# Mutations in a minibinder against a Prevotellaceae FabA-like domain protein

The binder covered a surface of the target, a FabA-like domain protein from Prevotellaceae, made up of an exposed strand edge, adjacent helices rich in small and nonpolar residues, and the surrounding loops. The starting design, a 71-residue minibinder, paired a short strand with that edge and laid a long helix across the neighboring surface.

Target sequence: MKLKDNFYTIENATHDADNHVFDVRLNPSHAIYAAHFPDNPITPGACTLQMVGELTEEVAAKPLQLACAKNVKYLAPLTPMATPCPTFALNIRQETNSWLVKAEVKNGEQVFAKLSLVYE

Starting binder sequence: NKEIDKEIERLAKELREIRKKAPGAPALSGLIKGTFEPKSKKENREFIKLFKEYLEILEEAAKAIEKKRKQ

The two are predicted to dock like this:
């Protein structure tokens, strides 16, 4: 399932060495919000994880597969009404056959998620 | 239309059942604070499997919602 340009759009991207910062806009009208928690539209944790993978693919410029979820922390609910434009800050390091990603999903000082992942 | 509503309810039940299947699976909802760190390669594979299933069910449920919206 591809979420880019449907569930979210990239409004800004900044790249500095291994650090990649994406400002994204969530789509509060997306049918996933109605399907998941219709009376309390919270971004599914699975969607946050999928978005990190898609943003990593933007940097790698090729398709990737999640090989390992070393650590996944969800610290606060991410709602499209309260936080329509969260920041996905990724540290991405490429090894021989893998991409090591540490992601922080935030809005200002508020942190919604921290993920440590391996793609291949 | 009544069939679409039943399909949406069935898919919502499937999402709730996935959240019960393994350590870390409740995190896939995004509803509550949670931490997943696999204790083994097996737990990692199970989490990734459940993550993919959760997304597939979400996609199916979203399609059902879109179908309902066209009515």

All structures and effects on binding were computed, and none has been tested by experiment. Each design was made from and compared with the current lead, initially the starting binder.

## The long helix and the central contacts

The first design combined N to V at position 44, L to W at position 55 and L to N at position 58, and came out far behind in the prediction. All three lay in the binder's long helix. Valine could not keep the hydrogen bonds from N44 to the backbone of target A67 and A69. N58 hydrogen-bonded to target H36 but gave up leucine's packing on I32, H36 and P44. W55 reached target M1, L3 and I32 while leaving A46. Any of these changes could have contributed.

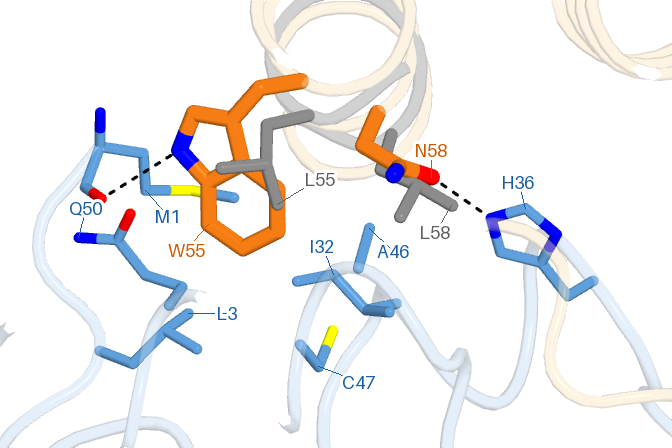
L to W at position 55 and L to N at position 58, with old side chains gray, new ones orange, and target M1, L3, I32, H36, A46, C47 and Q50 blue. In every panel, a dashed line is a polar contact in that particular model; some don't hold up in repeat predictions, and the text doesn't count them.

Mutating L to S at position 28 left the prediction about level, and leucine was kept. In the binder's short second helix, L28 had formed backbone hydrogen bonds with target G45 and A46 and rested against A46. Serine made no stable contact. Binder A27 also left target Y74, while binder R19 gained target F37. The contacts did not clearly explain why these losses were tolerated.

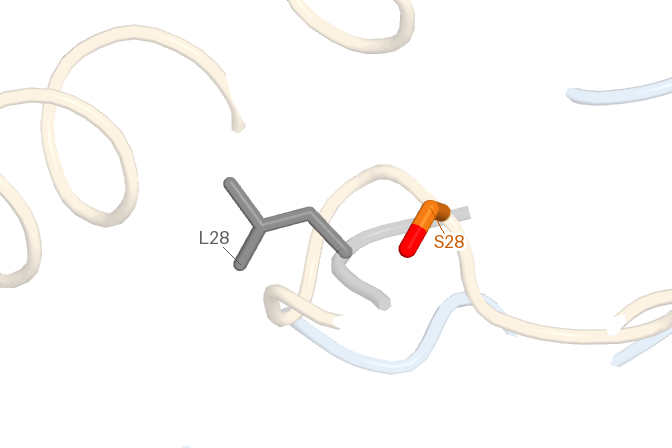
L to S at position 28, with the old binder overlaid on the new pose and no target residue near enough to draw.

With A to I at position 27, the design came out ahead in the prediction and became the current lead. Alanine, also in the second helix, had contacted only target Y74, whereas isoleucine reached V72 as well. The larger side chain probably covered more of this nonpolar patch on the target strand.

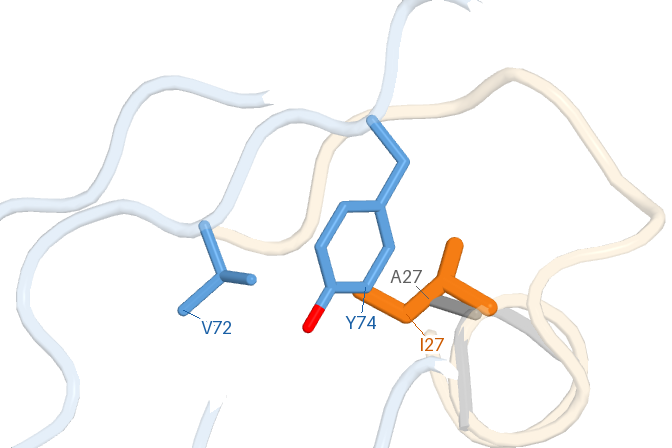
A to I at position 27, beside target V72 and Y74.

L to I at position 15 came out behind in the prediction and was dropped. Both side chains, on the binder's first helix, only grazed target H36, so the contacts offered no explanation. Isoleucine branches close to the backbone and may have suited the helix less well.

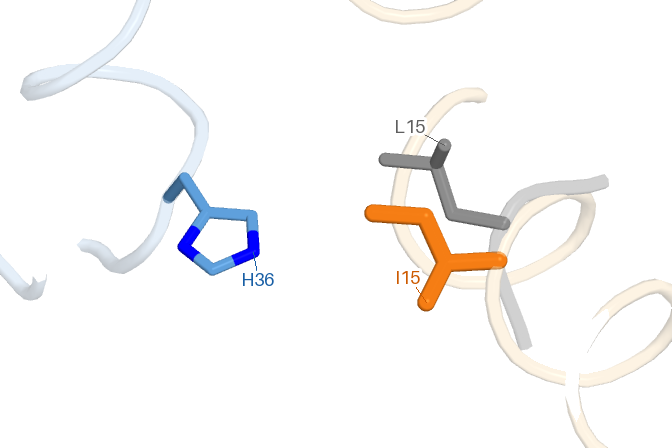
L to I at position 15, near target H36.

## The strand edge and its flanking loops

Together, L to R at position 28, P to E at position 38 and A to L at position 62 put the design far behind in the prediction. R28 lost the contacts with target G45 and A46, although serine had done so without evident cost. This time binder I27 also left target V72 and Y74, and binder E37 lost its hydrogen bond to target N71. In the loop after the strand, E38 traded packing on target A69 for a backbone hydrogen bond with K70. L62 extended from target A31 to M1, H30 and I32. The disturbance along the target strand may have outweighed these gains.

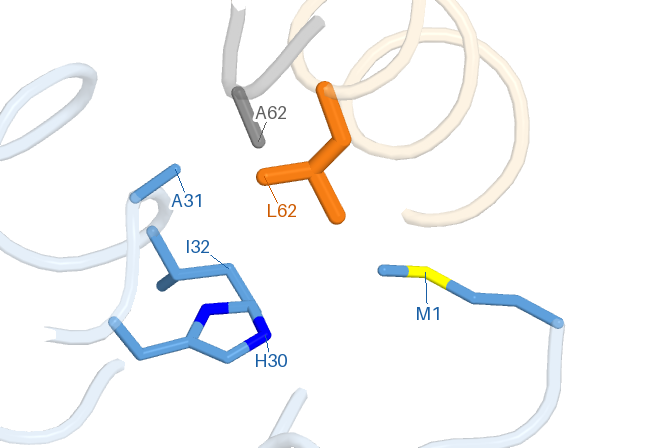
A to L at position 62, with target M1, H30, A31 and I32.

E to K at position 37 finished about even with the current lead in the prediction and was not adopted. The glutamate, just past the binder's strand, had hydrogen-bonded to target N71, whereas lysine only brushed K70 and N71. That bond therefore appeared dispensable.

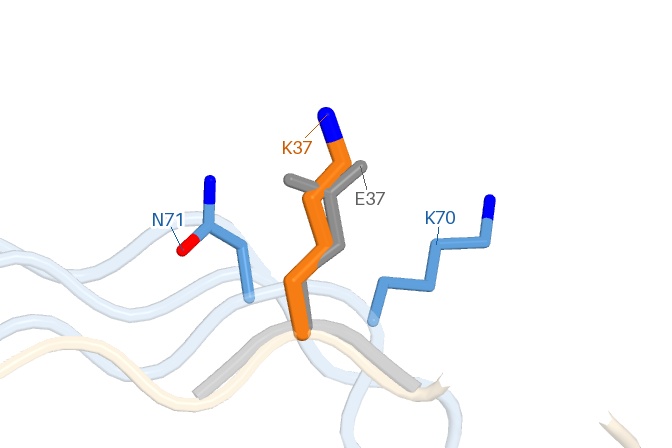
E to K at position 37, beside target K70 and N71.

The next design carried I to L at position 18, L to A at position 31 and L to Y at position 50. It came out ahead in the prediction, and all three mutations passed into the current lead. Binder L31, in the loop before the strand, had lain against target F37 and I42, while alanine only skimmed I42 and P77. Binder R19 now contacted target F37, perhaps because the smaller residue left room. Helical positions 18 and 50 had no stable target contact before or after, but could have affected the binder's own fold. No single mutation could be credited.

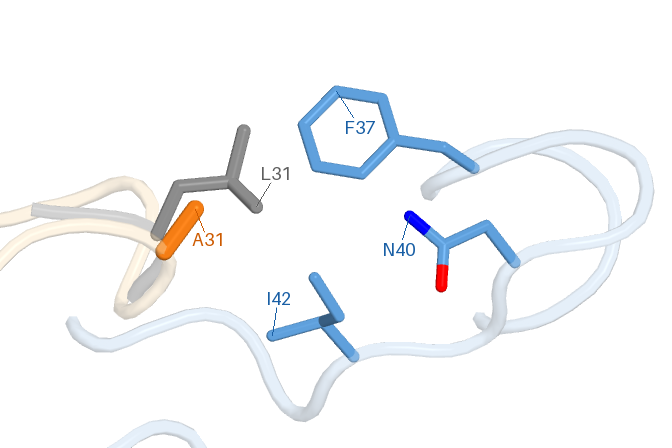
L to A at position 31, with target F37, N40 and I42.

Reverting L to I at position 18, I to A at position 27 and A to L at position 31 left the design behind in the prediction. L31 returned to target F37, and A27 still contacted target V72 and Y74, so merely reaching V72 was unlikely to be isoleucine's whole advantage. Among scattered gains and losses, binder L28, F36 and L58 lost packing on target A46, A69 and I32, respectively. Y50, the only remaining difference from the start, was not enough to match the current lead.

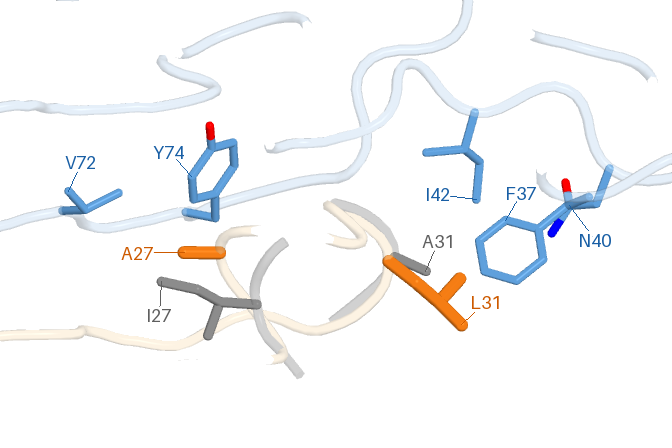
I to A at position 27 and A to L at position 31, with target F37, N40, I42, V72 and Y74.

## Around the target helix from G45 to Q50

The prediction placed L to I at position 28 behind the current lead. Isoleucine kept the backbone hydrogen bonds with target G45 and A46 but no longer packed against A46, and binder T35 and L58 lost target K73 and I32, respectively. Since serine had been tolerated in an earlier lead, an awkward fit of the branched side chain seemed likelier than a strict need for leucine's packing.

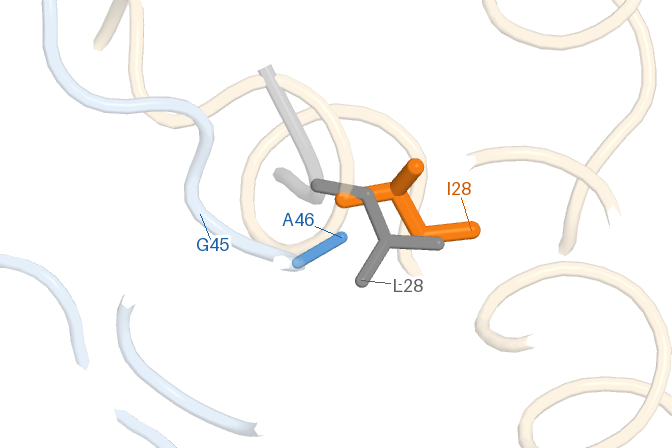
L to I at position 28, next to target G45 and A46.

A design with S to Q at position 29, G to W at position 30 and N to D at position 44 came out far behind in the prediction. Binder residue 29 exchanged its backbone hydrogen bond with target G45 for one with H36. Glycine had sat lightly against target I42 through G45 and P77, where tryptophan, which contacted F37 instead, may not have fitted. D44 retained the bond to the backbone of target A69 but lost that to A67, consistent with aspartate lacking asparagine's side-chain donor.

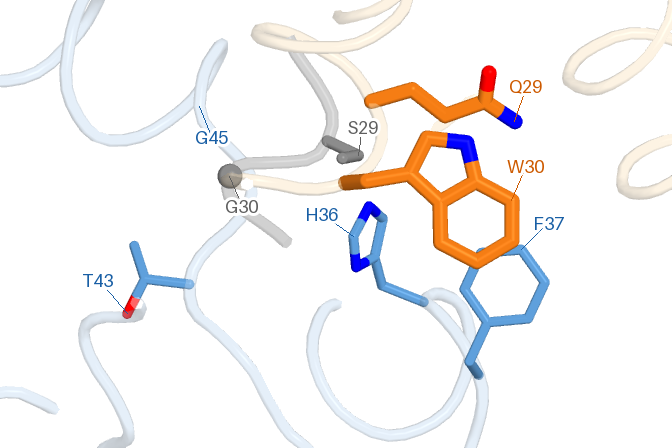
G to W at position 30 and S to Q at position 29, with target H36, F37, T43 and G45.

F to Y at position 51 made little difference to the prediction, and phenylalanine stayed. Both rings projected from the long helix onto target A46, L49, Q50 and L66. Tyrosine added a hydrogen bond to Q50, which may only have repaid the cost of taking its hydroxyl out of water.

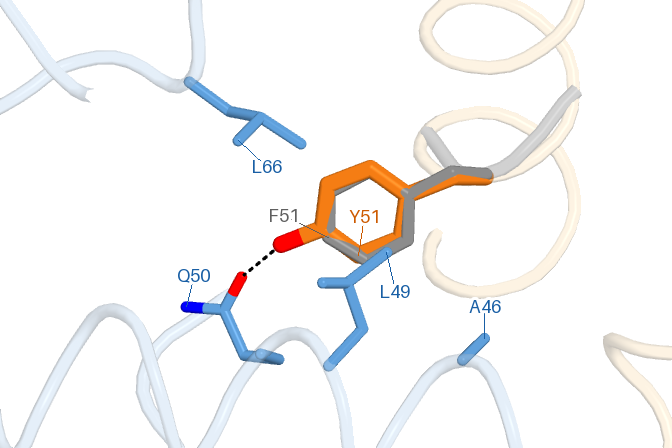
F to Y at position 51, among target A46, L49, Q50 and L66.

Combining G to Y at position 30, E to N at position 37 and E to D at position 59 sent the design far behind in the prediction. Like tryptophan, Y30 contacted target F37 in place of glycine's neighbors, and binder R19 again lost that residue. N37 bonded to the backbone of target K70 instead of to N71, while D59 kept the contact with target M1. Bulk at position 30 was a plausible cause, though it was never tested alone.

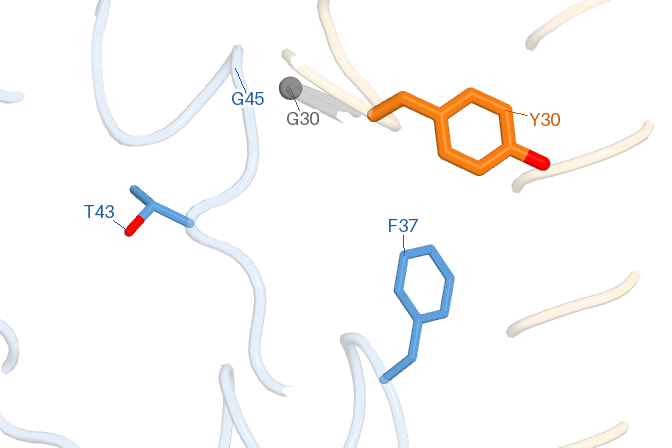
G to Y at position 30, with target F37, T43 and G45.

P to L at position 38, F to D at position 47 and L to I at position 55 jointly came out far behind in the prediction. Binder F47 had covered target A69 and V72. Aspartate made no stable contact and probably placed a charge near this nonpolar patch. L38 shifted from target A69 to C68 and added a backbone bond with K70, while I55 exchanged target Q50 for M1. Binder I27 also lost target V72, and binder S29 its bond to target G45.

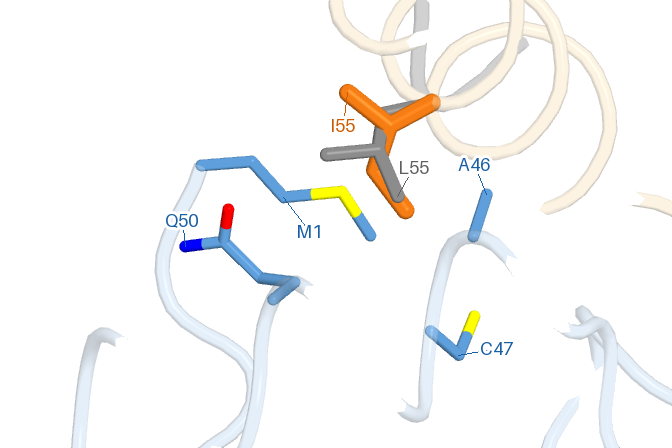
L to I at position 55, with target M1, A46, C47 and Q50.

## The strand and the far end of the long helix

When F to V at position 36, E to L at position 37 and R to H at position 69 were introduced, the design fell far behind in the prediction. V36 preserved the strand's backbone pairing with target V72 but lost the ring's packing on A69. L37 touched target N71 without a hydrogen bond. Near the helix end, arginine had bonded to the backbone of target S29 and lain against target A31, and the shorter histidine did neither. Binder N44 also lost its bond to target A67, suggesting that both ends of the interface had loosened.

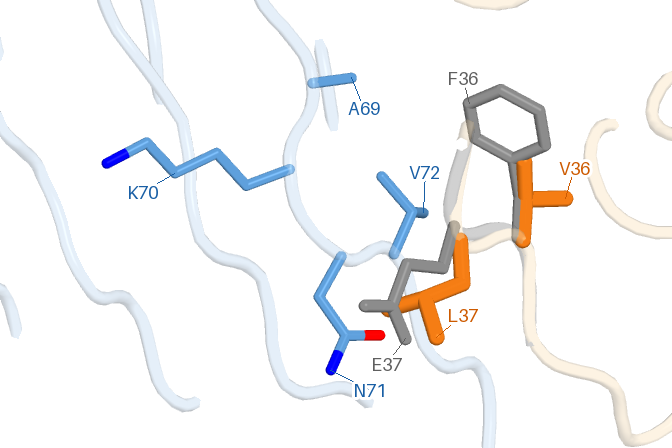
F to V at position 36 and E to L at position 37, along target A69, K70, N71 and V72.

A to E at position 61 came out roughly level in the prediction and was not carried forward. Glutamate packed against target A35, which alanine had scarcely reached, while binder L58 lost target I32. The site appeared to accept a longer, charged side chain without benefiting from it.

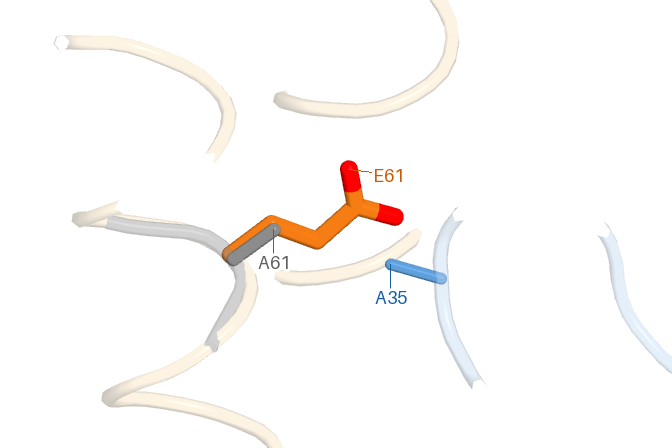
A to E at position 61, beside target A35.

The combination of I to P at position 27, Y to P at position 54 and R to G at position 69 came out far behind in the prediction. P27 kept only a faint contact with target Y74. P54 lost tyrosine's hydrogen bond and packing with target H36 and hardly reached A46, and G69 made no stable contact. Proline and glycine also tend to destabilize helices, so distortion may have compounded the lost contacts.

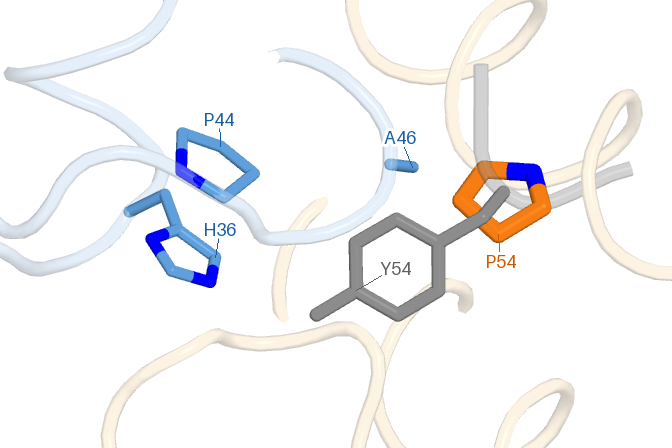
Y to P at position 54, with target H36, P44 and A46.

## The interface as a whole

The best design carried I to L at position 18, A to I at position 27, L to A at position 31 and L to Y at position 50. It came out far ahead of the starting binder in the prediction, with a confidently modeled interface.

Final binder sequence: NKEIDKEIERLAKELRELRKKAPGAPILSGAIKGTFEPKSKKENREFIKYFKEYLEILEEAAKAIEKKRKQ

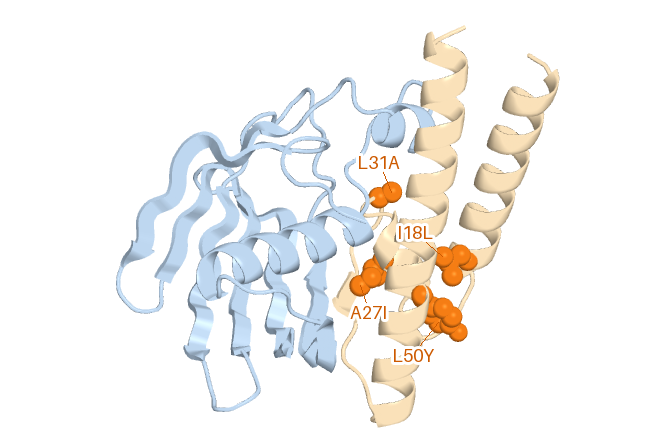
The final complex, with the target pale blue, the binder pale orange and side chains that differ from the start as orange spheres.

The predictions favored a binder whose G34 and F36 paired through the backbone with target Y74 and V72, with isoleucine at position 27 covering the same residues. That isoleucine was the only gain isolated by a single mutation, while binder L18, A31 and Y50 were favored as a group. Position 51 accepted either phenylalanine or tyrosine against the target helix.

Combined mutations suggested, less directly, keeping aromatic side chains at binder positions 36, 47 and 54, leucines at 55 and 58, and glycine at 30. They also supported asparagine at 44 and arginine at 69 for hydrogen bonds to the target backbone. The predictions disfavored isoleucine at 15 or 28, as well as designs that included bulk at 30, charge at 47 or prolines within the helices. Polar substitutions at 37 and 61 were tolerated on their own but brought no predicted gain in binding.